The target was an archaeal protein of the PqqD family, and the site was a surface where helices, a strand and the N-terminal loop came together.

Target sequence: MVSLHSYPARSDDLVWRMVDGEVVILTTDGNEVHTLNRVGSEIWDLSDGTKNLEEIASLICERFEVSSEESYADALEFAEELSLKNILQVTKGSSDD

The binder was an antibody Fv, starting from this design: VH: QVQLVQSGAEVKKPGASVKVSCKGSGYTFTKNDLHWVRQAPGQRLEWIGEIDLRVDFRKYNQKFKGRVTLTVDISASTAYMELSSLRSEDTAVYYCARLDDDPDDYLDIWGQGTLVTVSS VL: DVVMTQSPLSLPVTPGEPASISCRSSQSLQTFDGKNYLNWYLQKPGQSPQLLIYGASNRFSGVPDRFSGSGSGTDFTLKISRVEAEDVGVYYCMQGTTLLLTFGQGTKVEIK

Co-folded model of the target and the binder:
């Protein structure tokens, strides 16, 4: 389901803040707190629905000087995990040419 | 005519490797992700992995523990699945399948299958 | 891993009669976009699998309208309103919600 062509968007009904370069997310029921590491926090910040995961991973690859294979894998795992927790909405754009 | 045509049946001994080919025709080969699935006798279909041809990225089912390698020859419109350190349990029909280019994610075109038999 | 469980595993039918196959997932297949990434395939004797239904309820192009899918979340159903002789084979559900694709055990439909 989640692919490099998917567009991640933060859920509108969450409370979250950036603290010292790391994101802290509180779910709407207030029962869960999620803390993201620096790479995950950057992916989260870029997840505004305007970029697919390939584009986000490319930006991560440049910023953190990691391999593109590593950044693609990290972005996919990040998006899958948070999508299954209903924290991140993931949609695919049309691939019509 | 959109189709995927696979290489022929193989008989291998335990410990050997096999490389199955999958040639696409009738469409722009790099437009679609290609998936690999196998079916052992009397068992359910089992996903092996995928290759995203647009980005040259591969994802594998960890059950195979690094024994699988997915490669592609773009100029020949041909993908390959190599399975190493073969065991008798790897006896199965191996399929390649194309993921649709729509957002609904389904495997719309399947190869005819390649029987791989691993026996002493 | 998402476990897919089909029922029944064997389904003998009389031509012209309806058939129904159940598929359950160990977790919800519904994502934020409201879609259920659940597909149904038919593998006819001696052939590769062919797609029948995608997104739980959408018939693939060229699939006869006697095939219909329904369900959401964890419980899904494939129905054949009037079974024909060409419908024999093994039916599989597959989930595509997670990165690791998983299939049901299959339901063998045969003429009795």
């Amino acid at each position: 389901m989640v692919s490099l062509h998917s567009y991640p968007a933060r859920s509108d009904d969450l409370v979250w803040r950036m603290v010292d370069g790391e994101v802290v997310i509180l779910t709407t029921d207030g029962n869960e707190v999620h803390t993201l590491n620096r790479v995950g926090s950057e992916i989260w910040d870029l997840s505004d629905g305007t970029k697919n995961l390939e584009e986000i991973a490319s930006l991560i690859c440049e910023r953190f000087e990691v391999s593109s294979e590593e950044s693609y894998a990290d972005a996919l795992e990040f998006a899958e995990e948070l999508s299954l927790k209903n924290i991140l909405q993931v949609t695919k754009g049309s691939s019509d040419d | 005519q959109v189709q995927l045509v696979q290489s022929g049946a193989e008989v291998k001994k335990p410990g050997a490797s096999v490389k199955v080919s999958c040639k696409g025709s009738g469409y722009t080969f790099t437009k679609n992700d290609l998936h690999w699935v196998r079916q052992a006798p009397g068992q359910r279909l089992e996903w092996i992995g995928e290759i995203d041809l647009r980005v040259d990225f591969r994802k594998y089912n960890q059950k195979f523990k690094g024994r699988v390698t997915l490669t592609v020859d773009i100029s020949a419109s041909t993908a390959y699945m190599e399975l190493s350190s073969l065991r008798s349990e790897d006896t199965a029909v191996y399929y390649c399948a194309r993921l649709d280019d729509d957002p609904d994610d389904y495997l719309d075109i399947w190869g005819q299958g390649t029987l791989v038999t691993v026996s002493s | 891993d998402v476990v897919m469980t089909q029922s029944p595993l064997s389904l003998p039918v009389t031509p012209g009669e309806p058939a129904s196959i159940s598929c359950r997932s160990s977790q919800s297949l519904q994502t934020f976009d409201g879609k259920n990434y659940l597909n149904w395939y038919l593998q006819k004797p001696g052939q590769s699998p062919q797609l029948l239904i995608y997104g739980a309820s959408n018939r693939f192009s060229g699939v006869p309208d006697r095939f219909s899918g329904s369900g959401s979340g964890t419980d899904f159903t494939l129905k054949i309103s009037r079974v024909e002789a060409e419908d024999v084979g093994v039916y599989y559900c597959m989930q595509g919600t997670t990165l690791l694709l998983t299939f049901g055990q299959g339901t063998k439909v045969e003429i009795k």

Numbering runs sequentially along each chain. Binder residues carry VH or VL, and residues without either label belong to the target. Every structure and outcome here came from computation, and none was measured.

In the starting model, CDR-H2 lay against the target's L4, H5 and the helix spanning E69 to L76. CDR-L3 met M1, V2 and the helical residues L76, E80 and L84, while CDR-H3 reached M1 and K92, and CDR-L1 rested near Q89.

## Trial 1

The first trial made two VH edits, F to S at position 57 and D to E at position 105, and scored far below the start. VH F57 in CDR-H2 had nestled among L4, E69, Y72, A73 and L76, while VH D105 in CDR-H3 had touched M1 and formed a salt bridge with K92. The variant could not be placed reliably. Serine probably left a nonpolar surface uncovered, though the longer glutamate may also have hurt.

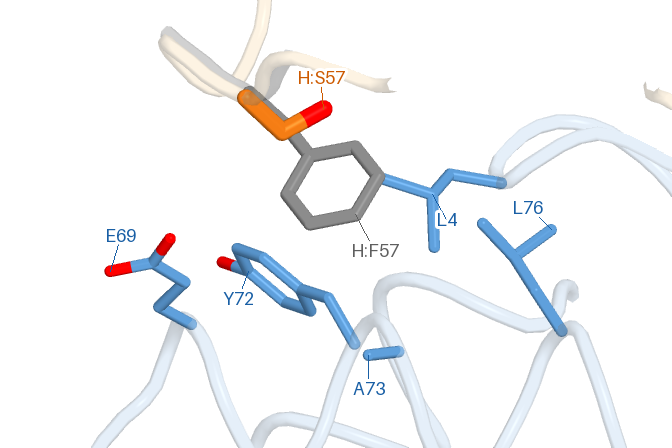
VH F (gray) to S (orange) at position 57, laid onto the earlier pose, with target L4, E69, Y72, A73 and L76 in blue. Dashes in these pictures mark polar contacts in a single prediction; some don't hold up in repeat predictions, and the text doesn't count them.

## Trial 2

D to Y at position 104 of VH also scored far below the start, which remained the running best. This CDR-H3 aspartate had no lasting contact with the target, and the variant's placement was uncertain, so contacts did not explain the drop.

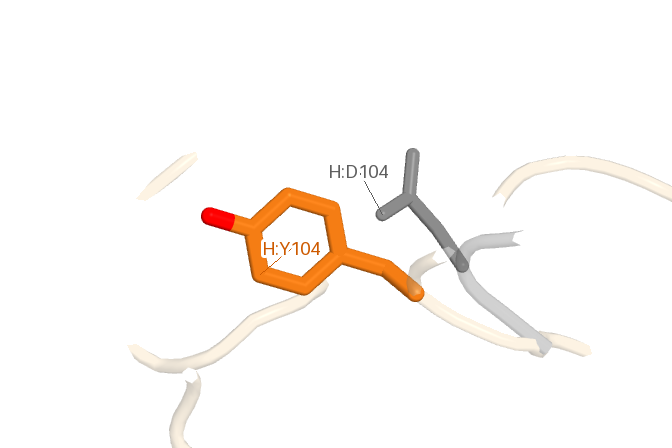
VH D to Y at position 104, with no target residue near enough to draw.

## Trial 3

R to H at position 54 of VH, together with T to Y at position 97 of VL, scored far below the running best. VH R54 in CDR-H2 had leaned on H5 and hydrogen-bonded to it, while VL T97 in CDR-L3 had only grazed M1, V2 and L84. No dependable complex emerged. Histidine may have lacked the reach, or tyrosine the room.

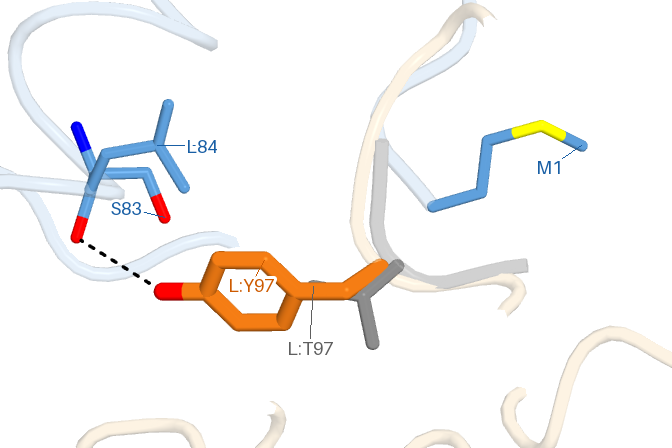
VL T to Y at position 97, near target M1, S83 and L84.

## Trial 4

With G to A at position 96 of VL, the design scored above the start and became the running best. Both residues linked the CDR-L3 backbone to the backbone of M1 through a hydrogen bond. Elsewhere, VH D52 now packed against H5. Alanine restricts a backbone more than glycine does, so it may have steadied the loop around an existing bond.

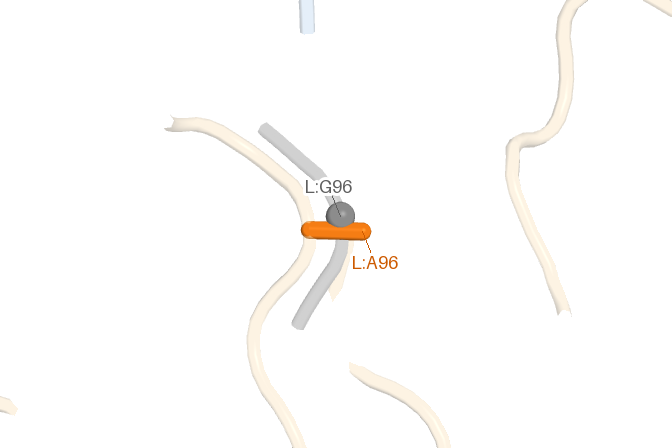
VL G to A at position 96, with no target residue near enough to draw.

## Trial 5

Next came D to Y at position 104 of VH and T to R at position 97 of VL. The pair scored above the running best, and both edits were carried forward. VH position 104 still made no steady contact. Where threonine had brushed M1 and L84, VL R97 lay against L84 and hydrogen-bonded to the backbone and side chain of S83, although VL L99 let go of V2. Arginine's long stem and polar tip plausibly suited this spot, but its share of the gain was not isolated here.

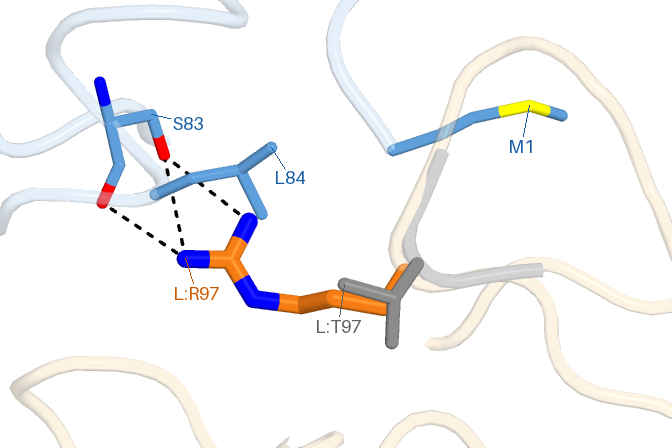
VL T to R at position 97, beside target M1, S83 and L84.

## Trial 6

In VH, F to N at position 57 and D to N at position 105 scored far below the running best. The phenylalanine had covered the patch around Y72, and the aspartate had bonded to the M1 backbone and paired with K92. The new arrangement was unresolved, but asparagine offers neither a broad nonpolar face nor a negative charge, and either loss could have mattered.

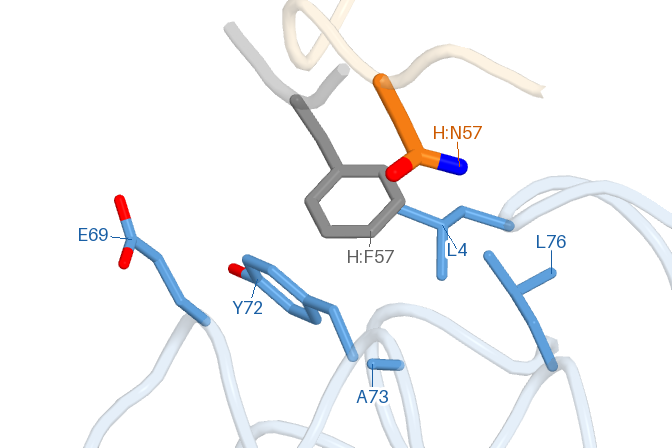
VH F to N at position 57, among target L4, E69, Y72, A73 and L76.

## Trial 7

R to Y at position 54 of VH scored about level with the running best and was not kept. Tyrosine still rested on H5 but lacked arginine's hydrogen bond, and VL L99 regained V2. This suggested that the bond was dispensable so long as a large side chain covered H5.

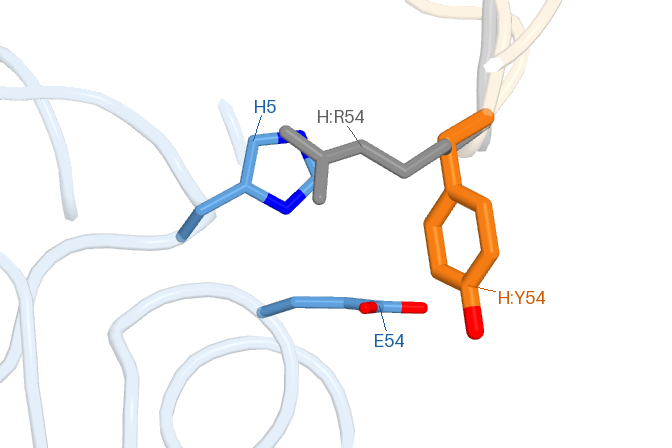
VH R to Y at position 54, with target H5 and E54.

## Trial 8

Two edits in VH, R to H at position 54 and R to Q at position 58, scored below the running best. VH H54 gave up H5 and merely skimmed the target's E54, while VH position 58 had no steady contact either way. VH D52 also stopped packing against H5. New contacts, including a hydrogen bond from VH D33 to H5, apparently did not compensate, though the edits' effects could not be separated.

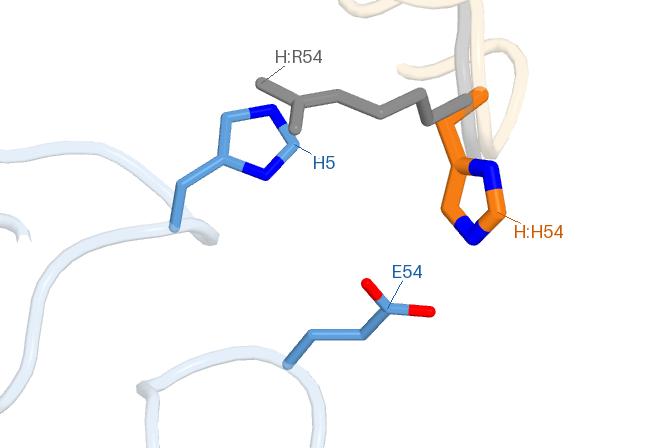
VH R to H at position 54, with target H5 and E54.

## Trial 9

On its own, L to H at position 99 of VH scored far below the running best. Both side chains touched M1 from CDR-H3, but VH D52 lost its packing against H5. A polar imidazole was probably a poorer partner than leucine for methionine's oily side chain.

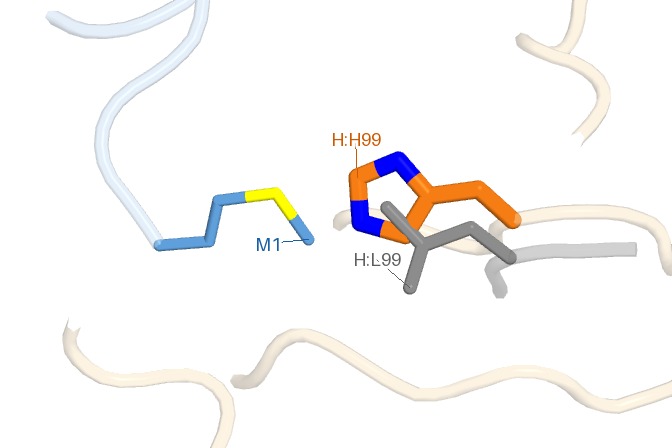
VH L to H at position 99, against target M1.

## Trial 10

This trial combined F to Y at position 57 of VH with L to F at position 101 of VL, and it scored far below the running best. VH Y57 kept L4, Y72 and L76 but lost E69 and A73. VL F101 in CDR-L3 touched M1 as leucine had, while VH L99 no longer did. Either the added hydroxyl or the bulkier neighbor for M1 could have disturbed a close fit.

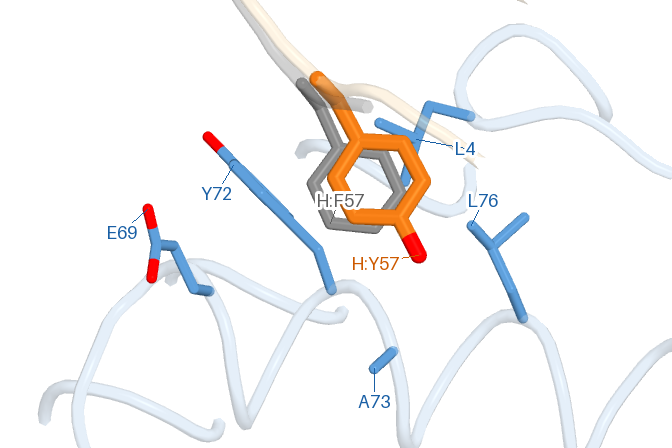
VH F to Y at position 57, among target L4, E69, Y72, A73 and L76.

## Trial 11

The single edit R to I at position 97 of VL scored far below the running best. Arginine had bonded to S83 and lain against L84, whereas the variant yielded no trustworthy pose. Isoleucine's short, branched side chain cannot donate hydrogen bonds, which supported the idea that reaching S83 mattered.

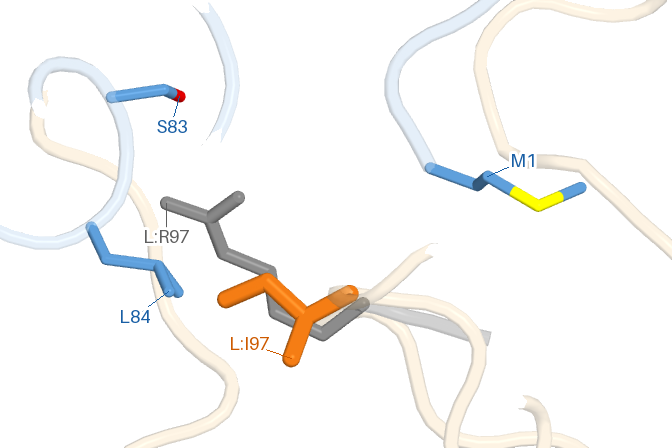
VL R to I at position 97, near target M1, S83 and L84.

## Trial 12

F to Y at position 57 of VH, now paired with T to F at position 98 of VL, scored below the running best. VH Y57 held only Y72 and L76. In CDR-L3, VL F98 added S83 to threonine's contact with L84, but VL R97 lost its hold on both. Those losses seemed to outweigh fresh contacts elsewhere with M1, A9 and K92.

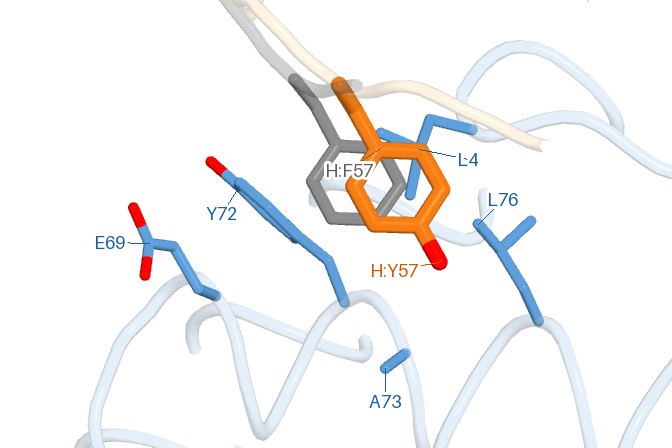
VH F to Y at position 57, with target L4, E69, Y72, A73 and L76.

## Trial 13

A variant with F to P at position 57 and L to M at position 99, both in VH, scored far below the running best. The old residues had covered the Y72 patch and M1, respectively, and the new ones could not be located with confidence. Proline removed an aromatic ring and may have bent CDR-H2, while methionine's part remained unknown.

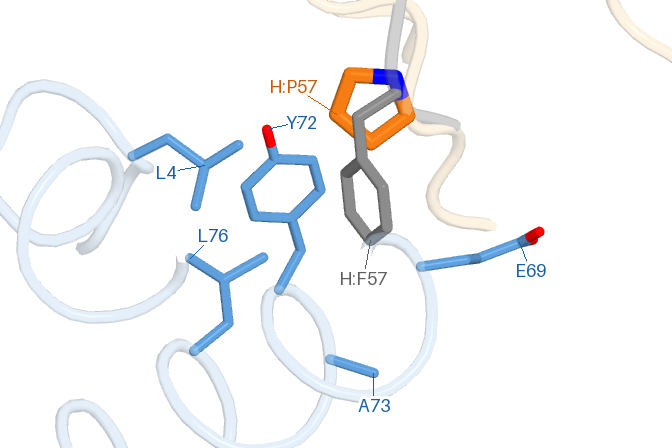
VH F to P at position 57, among target L4, E69, Y72, A73 and L76.

## Trial 14

In VH, L to F at position 99 and P to D at position 103 scored above the running best, and both were kept. VH F99 lay against M1 as leucine had, and VH D103, like proline, only brushed K92. VH D101 gained a backbone hydrogen bond with K92, while VH D105 stopped packing against M1. Aromatic rings pair well with methionine, and an acid near lysine can be favorable, so either edit might have helped.

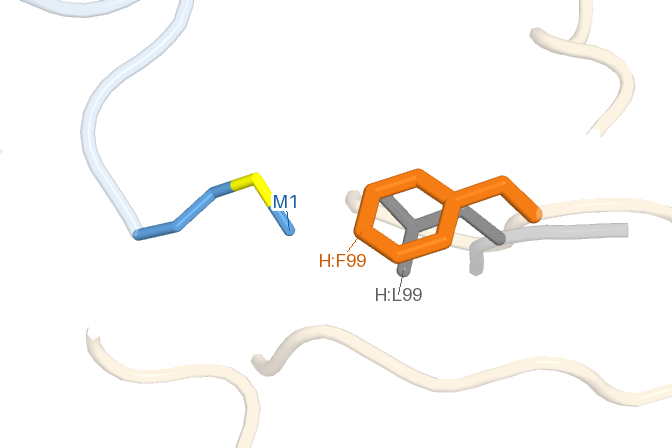
VH L to F at position 99, against target M1.

## Trial 15

Together, D to L at position 52 and Y to F at position 104 of VH scored below the running best. VH L52 touched L4 in place of aspartate's bond and packing with H5, and its CDR-H2 neighbors shed contacts, although VH R54 gained a salt bridge to the target's E54. Either ring at VH position 104 just grazed K92. The disturbance around H5 was the likelier cause, but it was not tested alone.

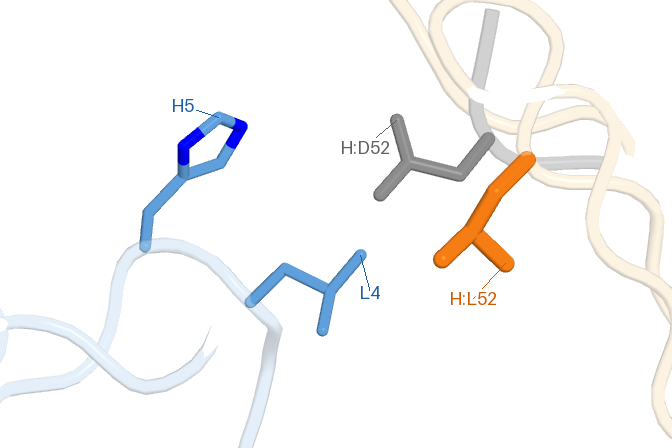
VH D to L at position 52, beside target L4 and H5.

## Trial 16

Tried alone, T to F at position 98 of VL scored far below the running best. Both residues touched L84, but VL R97 lost its hydrogen bonds to S83, and VH F57 lost A73. As in trial 12, the large ring appeared to dislodge the neighboring arginine.

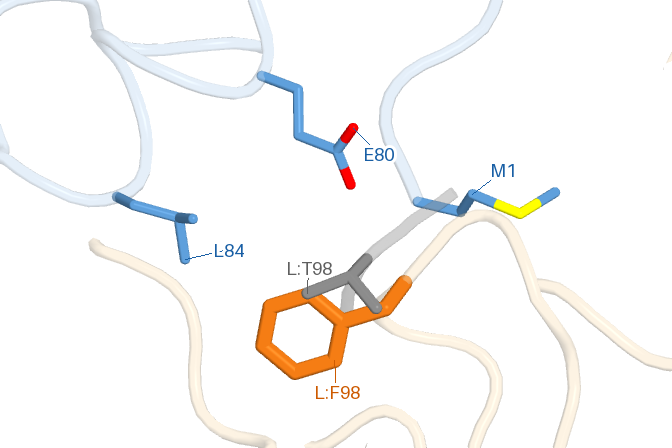
VL T to F at position 98, near target M1, E80 and L84.

## Trial 17

Two VL edits, Y to R at position 37 and R to K at position 97, scored far below the running best. VL Y37 in CDR-L1 had lightly touched M1 and K92, and arginine there set a positive charge beside that lysine. VL K97 kept L84 but made no bonds to S83, and VL L101 lost M1. Charge repulsion and the missing bonds were both plausible costs.

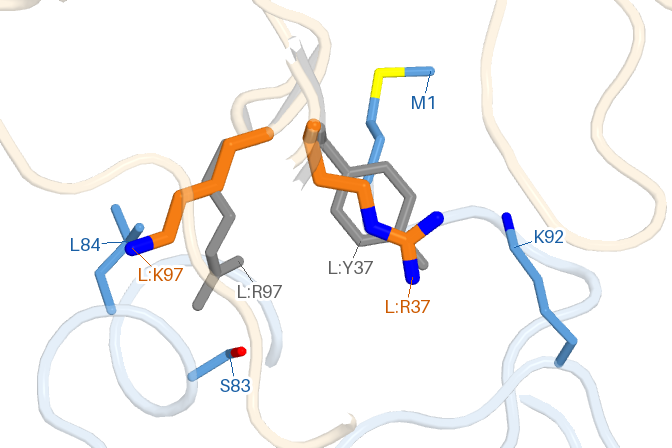
VL R to K at position 97 and Y to R at position 37, with target M1, S83, L84 and K92.

## Trial 18

With V to H at position 55 and F to L at position 57 of VH, the design scored far below the running best. VH H55 kept valine's contacts with L4 and Y72 and traded packing against the target's E54 for a hydrogen bond. VH L57 reached only E69 and Y72. Meanwhile, VH D52 lost its bond to H5, and VH D56 approached the similarly charged E69. Together, the edits seemed to unseat CDR-H2.

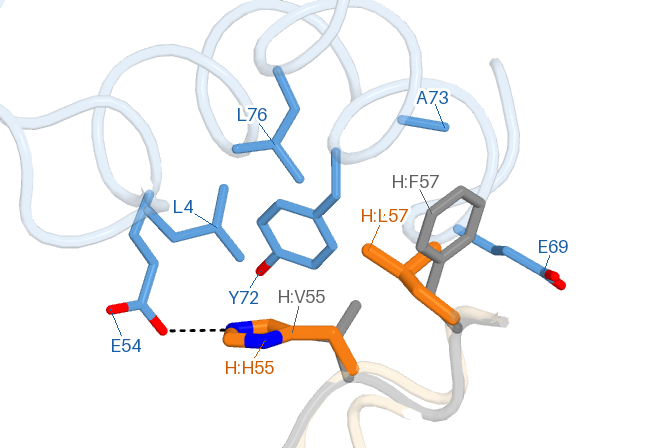
VH F to L at position 57 and V to H at position 55, with the old binder laid onto the new pose beside target L4, E54, E69, Y72, A73 and L76.

## What the predictions favored

The overall best design came from trial 14. It scored far above the start, and its interface was predicted with confidence. It carried VL A96 and VL R97, along with VH F99, VH D103 and VH Y104.

Final sequence: VH: QVQLVQSGAEVKKPGASVKVSCKGSGYTFTKNDLHWVRQAPGQRLEWIGEIDLRVDFRKYNQKFKGRVTLTVDISASTAYMELSSLRSEDTAVYYCARFDDDDYDYLDIWGQGTLVTVSS VL: DVVMTQSPLSLPVTPGEPASISCRSSQSLQTFDGKNYLNWYLQKPGQSPQLLIYGASNRFSGVPDRFSGSGSGTDFTLKISRVEAEDVGVYYCMQARTLLLTFGQGTKVEIK

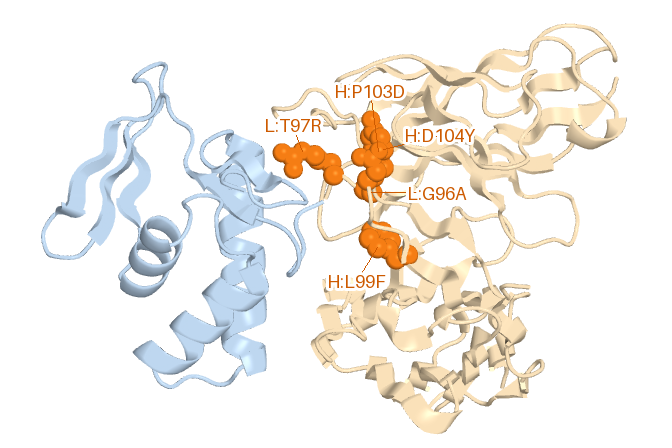
The whole final complex, with the target pale blue, the binder pale orange and the side chains that differ from the start as orange spheres.

In CDR-H2, the predictions favored phenylalanine at VH position 57, spanning L4 and the helix around Y72. Every replacement scored below it, though each came with another edit. Beside it, they favored a compact valine at VH position 55, a hydrogen-bonding aspartate at VH position 52, and arginine or tyrosine at VH position 54 to cover H5.

Around M1, predicted binding was best with nonpolar neighbors, VH F99 and VL L101, and with VL A96 making the backbone bond. VL R97 supplied the reach and hydrogen-bond donors for S83, next to a small VL T98 on L84 and a nonpolar VL L99 on L76 and E80. K92 was met by an acidic CDR-H3, with VH D105 forming the salt bridge. VH D103 and VH Y104 had no demonstrated benefit of their own.

The predictions argued against histidine at VH position 99, isoleucine at VL position 97 and a bulky ring at VL position 98. Less directly, through paired edits, they also discouraged giving up the phenyl ring at VH position 57, loosening the contacts with H5, or placing a positive charge beside K92.